Engineer: The target is the TNase-like domain of Staphylococcal nuclease domain-containing protein 1 from Schizosaccharomyces pombe.

Target sequence: RKLSVIIENVISGSRFRCFCPKENCYFMFACAGIRTPRTARNDQEKGEPFAEESLSLAKSLLQHDAQVEILSVDNNGCFLGDIYVNHDTNFALKLLSQGLAWCQGYASQSNVQYSQYHDTEAAAKEQKVGMWHD

Starting nanobody, numbered sequentially along the chain: EVQLVESGGGVVQPGGSLRLSCAASGFTVDDYVMYWYRQAAGIERELIASIAAFGRIHYVDSVKGRFTISRDNSENTMYLQMNSLRAEDTGLYYCARPNVDRPPRPGRLGYWGQGTLVTVSS

Here is the predicted structure of the unmutated complex.
Amino acid sequence: RKLSVIIENVISGSRFRCFCPKENCYFMFACAGIRTPRTARNDQEKGEPFAEESLSLAKSLLQHDAQVEILSVDNNGCFLGDIYVNHDTNFALKLLSQGLAWCQGYASQSNVQYSQYHDTEAAAKEQKVGMWHD
Amino acid sequence: EVQLVESGGGVVQPGGSLRLSCAASGFTVDDYVMYWYRQAAGIERELIASIAAFGRIHYVDSVKGRFTISRDNSENTMYLQMNSLRAEDTGLYYCARPNVDRPPRPGRLGYWGQGTLVTVSS
């Protein structure tokens, strides 16, 4: 159910190229239920505000053991799910609490896990953290 | 287990200063956004300051210029330096951090200390 992975590349604050040693395979992975600001596509444009901060936080996963729980796969073959640091910290919640992501997709659905995502985003907005600073 | 312990409160005259500490255990203070809240009698808890990733700091208008939030990773402690204290600053001061744990705990958005009392009286 959970897979131990090595993060090979950080594509954005919420998207990763992962290696699973147990399965000896690589795959693309994205955090379910959130979006992060888009990074620049090339050297001639800037990404969205706070894209670099979101990316920088996600790069901290390169220094830690990570686990993923895969929930679905998109039309491009990218796995969608949750990613955990040190087996107990939900990275999507960490991004939301820092004002470096927002809820989208599944997070608008009424269930216990995604109500916490929604509540965490709301608290970050109220407290003017990250992109919510005004 | 995550714990937050506030200290440094006391009784002070208007215009005085206090420094509050929030000692953390079970996590590293630099890894999370952290908050100071206060609660005066008969009022809901109000945010007064936060410190987030990359050192971004927010203060509410009523304390801006008078209060300074900081943290020291080597002591795993967040601080609130409060200068030019006023009677309306009287209250119970809490530090907090978001709950980002798995599994989710419905109804728990954060971890809180027990608070430290600040009394500003003439």

Analyst: All structures and changes in binding discussed here are computed predictions, unconfirmed by measurement.

Engineer: What does D101K, in the binder's CDR3, do?

Analyst: The starting nanobody has no reliable placement on the target, so D101 has no assignable contacts. Predicted binding is reduced. The mutant cannot be placed either, which leaves the loss unexplained.

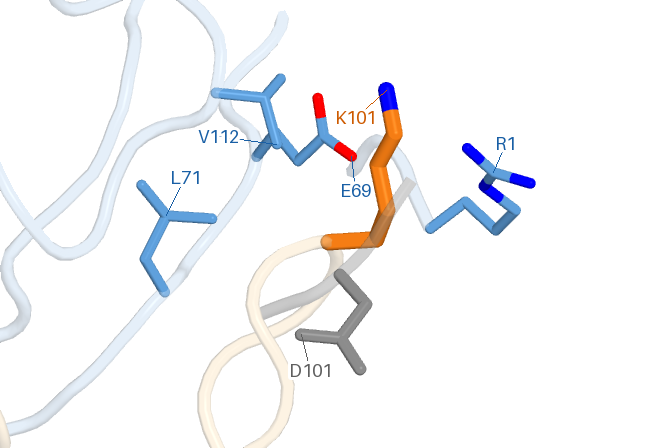
Binder mutation D101K near target R1, E69, L71 and V112, with the old binder laid onto the new pose, the old side chain gray, the new one orange and target residues blue. Only one of the repeated predictions is pictured each time, with dashes for its possible hydrogen bonds; the discussion ignores those that don't recur across predictions.

Engineer: And H58L, in CDR2 of the starting design?

Analyst: The partners of H58 are equally uncertain. This design is a poorer predicted binder, with no dependable structure to say why.

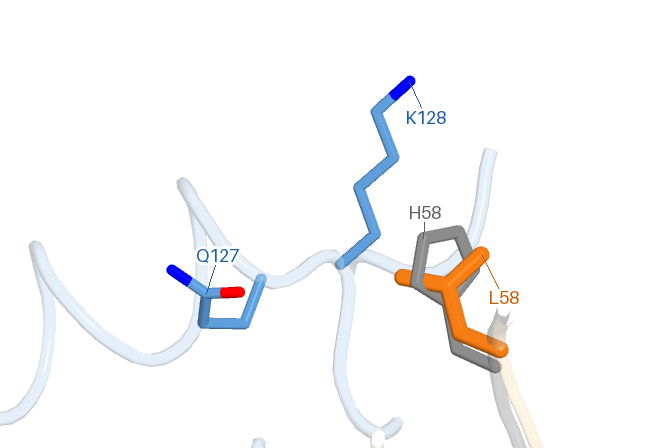
Binder mutation H58L, with target Q127 and K128.

Engineer: What about V100F in CDR3, again from the start?

Analyst: V100 has no defined contacts either. The mutation is predicted to be deleterious, and the binding geometry stays unresolved. The starting sequence remains the best design so far.

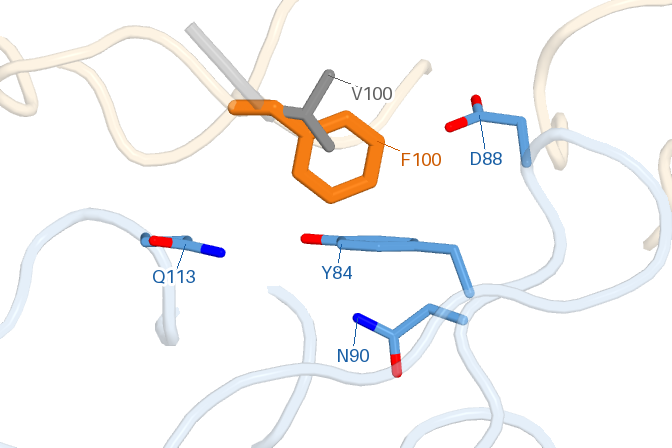
Binder mutation V100F near target Y84, D88, N90 and Q113, with the old binder overlaid on the new pose.

Engineer: What happens with A52Q and A53N together in CDR2?

Analyst: Neither alanine has an identifiable partner. Predicted binding is greatly improved, and both mutations carry forward. The nanobody now takes a defined position: Q52 hydrogen-bonds to the backbone of target K128 and G130 and rests against V129, while N53 touches and hydrogen-bonds to target Q98. Amides offer hydrogen bonds that alanine's methyl cannot, which may anchor the loop, but this design alone cannot divide the credit.

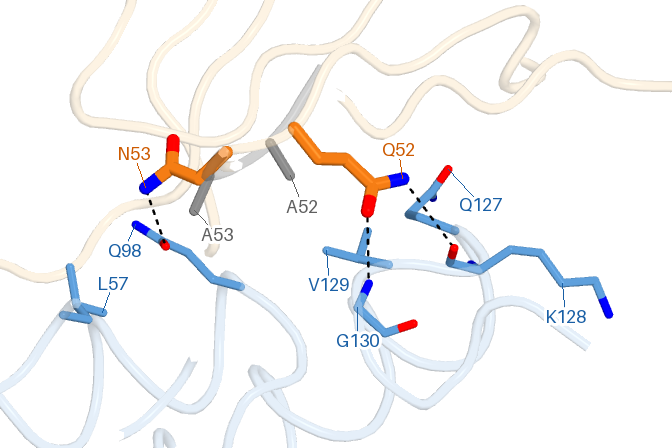
Binder mutations A52Q and A53N, with target L57, Q98, Q127, K128, V129 and G130.

Engineer: How does D101K fare on this background?

Analyst: D101 only grazes target D88 and L93. With lysine, predicted binding is sharply reduced and the defined placement disappears. Such light contacts do not explain that. Since lysine is unfavorable on both backgrounds, aspartate may help shape CDR3.

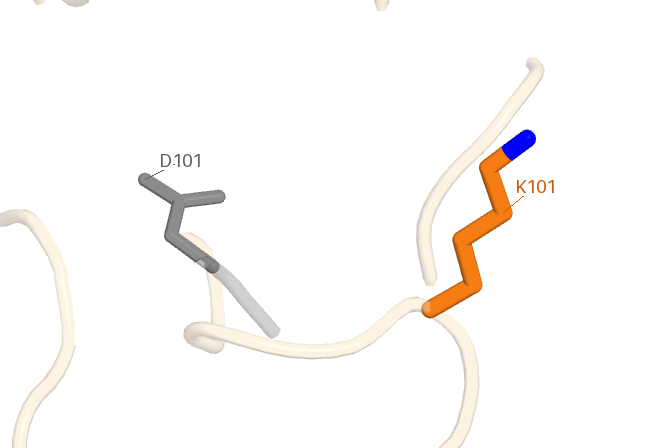
Binder mutation D101K, with the old binder overlaid on the new pose.

Engineer: What if Q52A restores the alanine while N53 stays?

Analyst: That removes the side chain bonded to the backbone of target K128 and G130. The result is a far poorer predicted binder that cannot be reliably positioned. N53 alone is therefore insufficient, and the pair's gain appears to depend on Q52.

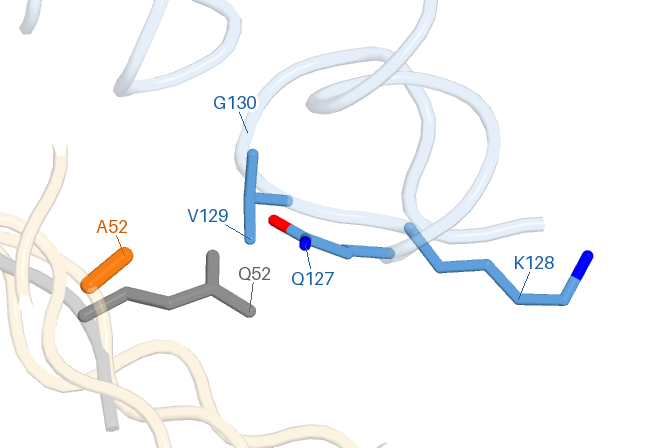
Binder mutation Q52A, with target Q127, K128, V129 and G130.

Engineer: And keeping Q52, with N53I next door?

Analyst: N53 lies against target Q98 and hydrogen-bonds to it. The mutation is predicted to be beneficial, making this the best design so far. I53 gives up that bond but contacts target L57 as well as Q98, and a branched hydrocarbon plausibly suits the leucine better than an amide does.

CDR1 adjusts too. The backbone of binder D31 switches its hydrogen bond from target Q98 to K94, the backbone of binder V33 takes up Q98, and binder Y32 settles against K94.

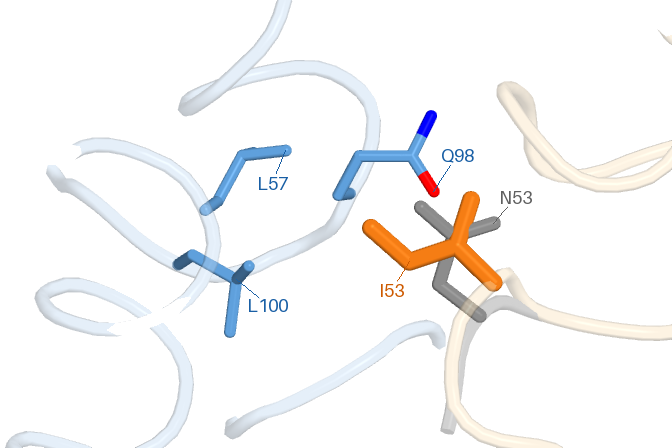
Binder mutation N53I, with target L57, Q98 and L100.

Engineer: With I53 in place, what does Q52A do?

Analyst: Here Q52 touches target V129 and hydrogen-bonds to the G130 backbone. Predicted binding is again greatly reduced, and the pose becomes uncertain. Isoleucine apparently cannot stand in for glutamine's hold on that target loop.

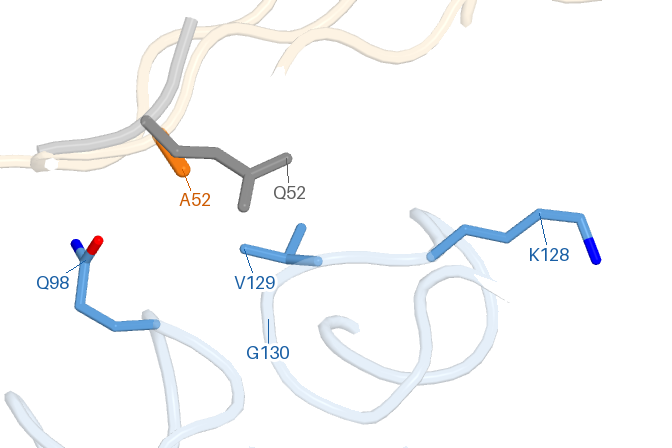
Binder mutation Q52A, with target Q98, K128, V129 and G130.

Engineer: What about R102G in CDR3?

Analyst: R102 forms a salt bridge with target E69, hydrogen-bonds to Q67 and lies against Y84 and D88, pairing backbones with D88. It also sits near the target's positively charged K2. Predicted binding is essentially unchanged, so R102 stays.

Glycine keeps the backbone pairing with D88, while contacts shift around CDR1 and CDR2. Arginine's side chain may bring little net benefit, perhaps because repulsion from K2 offsets its attractions.

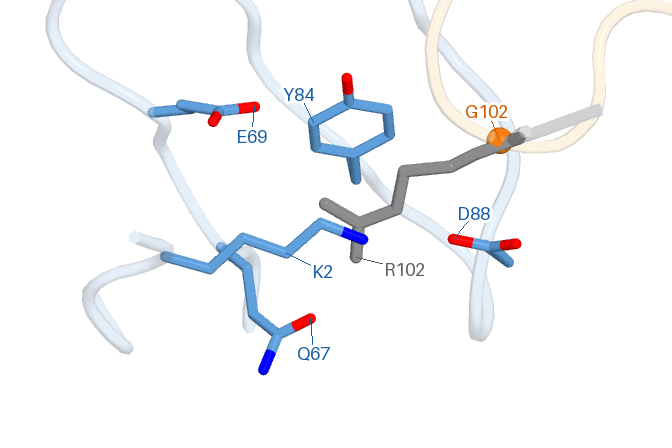
Binder mutation R102G, with target K2, Q67, E69, Y84 and D88.

Engineer: How does F54M in CDR2 compare?

Analyst: F54 rests on E53 and S56 in a target helix. Methionine is predicted to be strongly deleterious. It keeps only E53, and other contacts go, including binder I53 with target L57 and binder Y32 with target K94. The rigid ring may support neighboring packing in a way a flexible chain cannot.

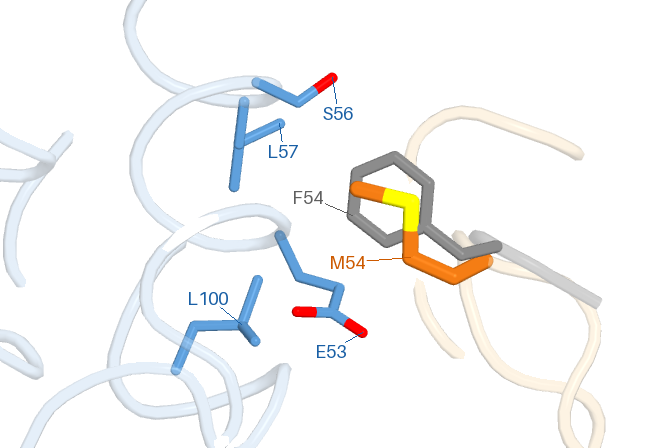
Binder mutation F54M, with target E53, S56, L57 and L100.

Engineer: And R56H, further along CDR2?

Analyst: R56 lies against target H133. The histidine design is a much poorer predicted binder. H56 finds no lasting partner, and binder F54 shifts from target E53 toward F50 and G130. Histidine may lack the reach to replace arginine.

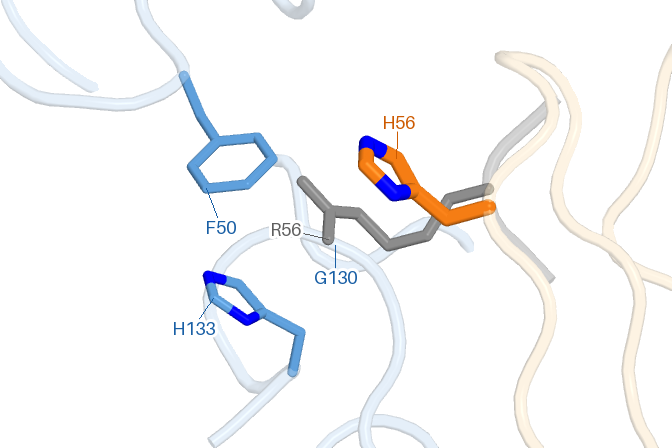
Binder mutation R56H, with target F50, G130 and H133.

Engineer: What comes of combining V100M and R102K in CDR3?

Analyst: V100 pairs backbones with target N90 and nestles against L93 and K94, while R102 has its contacts around E69, Y84 and D88. Predicted binding is greatly reduced, with no trustworthy pose. Since position 102 tolerates glycine, a poor fit of the longer methionine at 100 is a reasonable suspicion, but neither mutation is isolated.

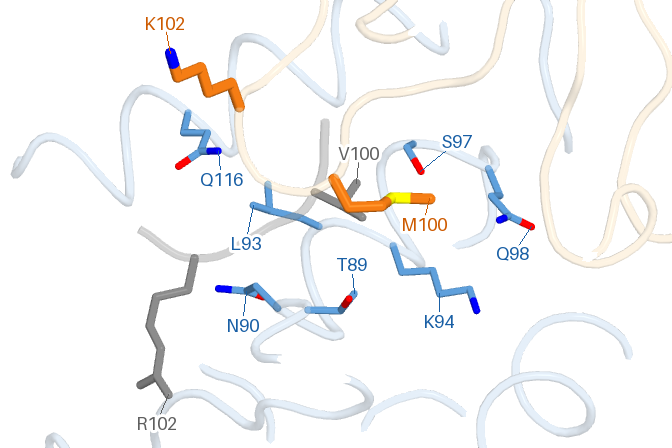
Binder mutations V100M and R102K, with target T89, N90, L93, K94, S97, Q98 and Q116.

Engineer: Back in CDR2, what does R56V give?

Analyst: It replaces the arginine that meets target H133, and is predicted to be highly deleterious. The nanobody no longer has a clear placement. Together with the histidine result, this suggests that arginine's length or charge matters.

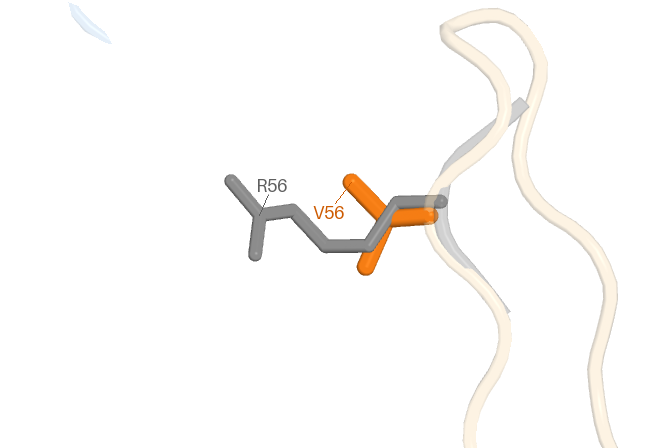
Binder mutation R56V, with the old binder overlaid on the new pose.

Engineer: And F54S in the same loop?

Analyst: This takes the ring away from target E53 and S56. Predicted binding is reduced, though less than with methionine. S54 makes no persistent contact, but binder R56 gains a salt bridge to target E53, which may partly compensate. Both replacements point to a preference for phenylalanine.

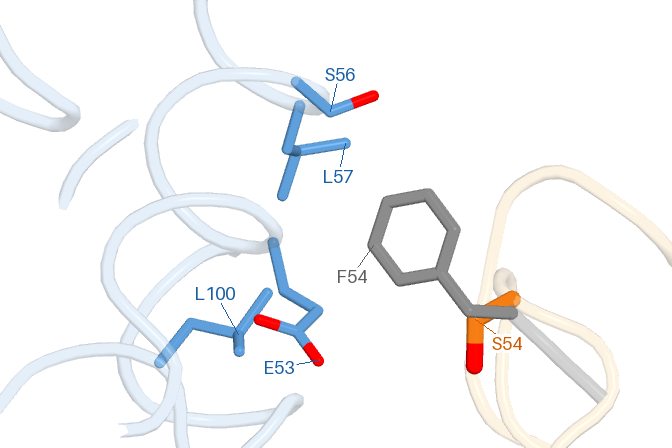
Binder mutation F54S, with target E53, S56, L57 and L100.

Engineer: What does R102M do in CDR3?

Analyst: It removes the arginine that bonds to target E69 and Q67 and sits near K2. This design is a better predicted binder and becomes the best design so far. M102 retains the backbone bond to target D88 and fits against Y84, N90 and Q113. Binder D101 gains a hydrogen bond to target T89, and binder P104 meets target V112.

Glycine and methionine both remove the charge near K2, so methionine's added packing probably accounts for the difference between them.

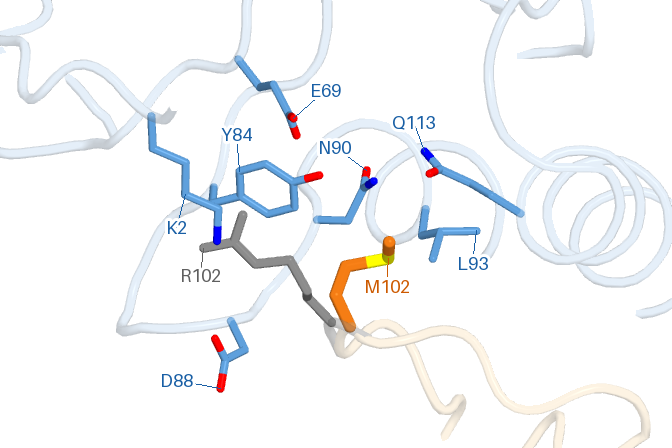
Binder mutation R102M, with target K2, E69, Y84, D88, N90, L93 and Q113.

Engineer: With M102 carried forward, what about L109Q, late in CDR3?

Analyst: L109 leans on D119 in a target helix. Predicted binding is reduced. Q109 has no stable partner, and binder P104 loses target V112 and Q113. Although leucine faces a charged residue, its nonpolar bulk may help seat the loop.

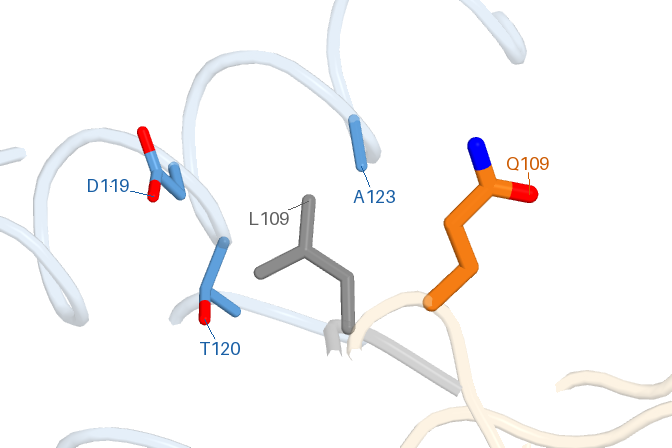
Binder mutation L109Q, with target D119, T120 and A123.

Engineer: And Q52G in CDR2 together with N99L in CDR3?

Analyst: Q52 engages target V129 and G130, whereas N99 just brushes Q116. The pair is predicted to be severely deleterious, leaving the pose unresolved. Losing Q52 could be enough, judging from the alanine designs, but the effect of N99L is unknown.

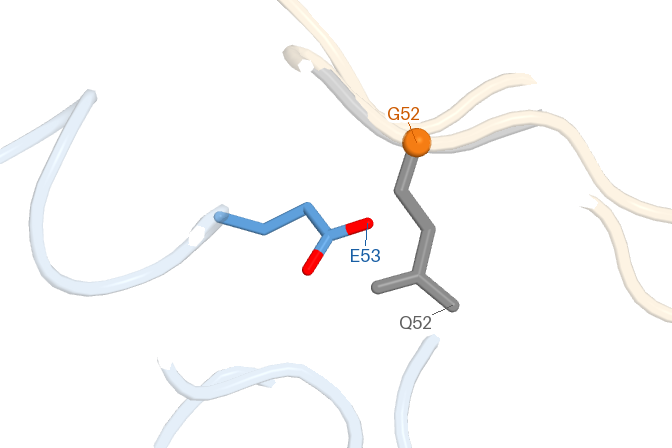
Binder mutation Q52G near target E53, with the old binder overlaid on the new pose.

Engineer: Which design is best overall?

Analyst: The one carrying A52Q, A53I and R102M relative to the start. It is a far better predicted binder than the starting nanobody, with moderate confidence in its modelled interface.

Final sequence: EVQLVESGGGVVQPGGSLRLSCAASGFTVDDYVMYWYRQAAGIERELIASIQIFGRIHYVDSVKGRFTISRDNSENTMYLQMNSLRAEDTGLYYCARPNVDMPPRPGRLGYWGQGTLVTVSS

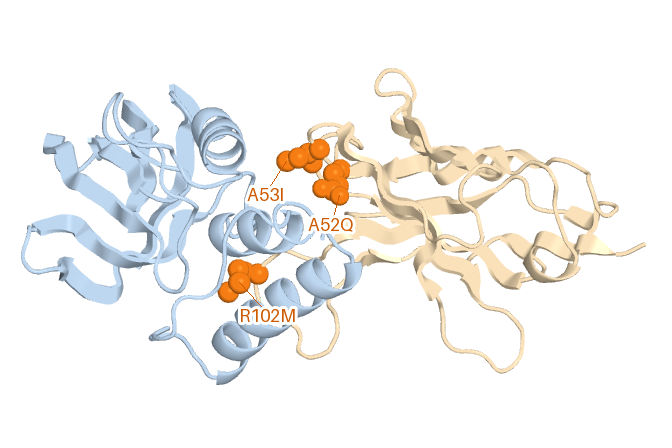
The whole final complex, with the target pale blue, the binder pale orange and side chains that differ from the start as orange spheres.

Engineer: What does this target want from a binder?

Analyst: In CDR2, the predictions favor glutamine at 52 to reach the target backbone at G130, and nonpolar isoleucine at 53 against target L57 and Q98. They also favor a phenylalanine ring at 54 over target E53 and S56, and a long arginine at 56 beside target H133.

In CDR3, they favor backbone pairing from positions 100 and 102 to target N90 and D88, with valine retained at 100, uncharged methionine at 102 against target Y84, and leucine at 109. CDR1 contacts with target K94 and Q98, and hydrogen bonds from binder Y35 and Y37 to target Q127, also contribute to the modelled interface, though no mutation tests them directly.

The predictions disfavor shrinking Q52 or R56, exchanging F54 for a flexible or small side chain, and placing lysine at 101 or glutamine at 109. At 53 and 102, they prefer nonpolar packing even at the cost of a hydrogen bond or salt bridge.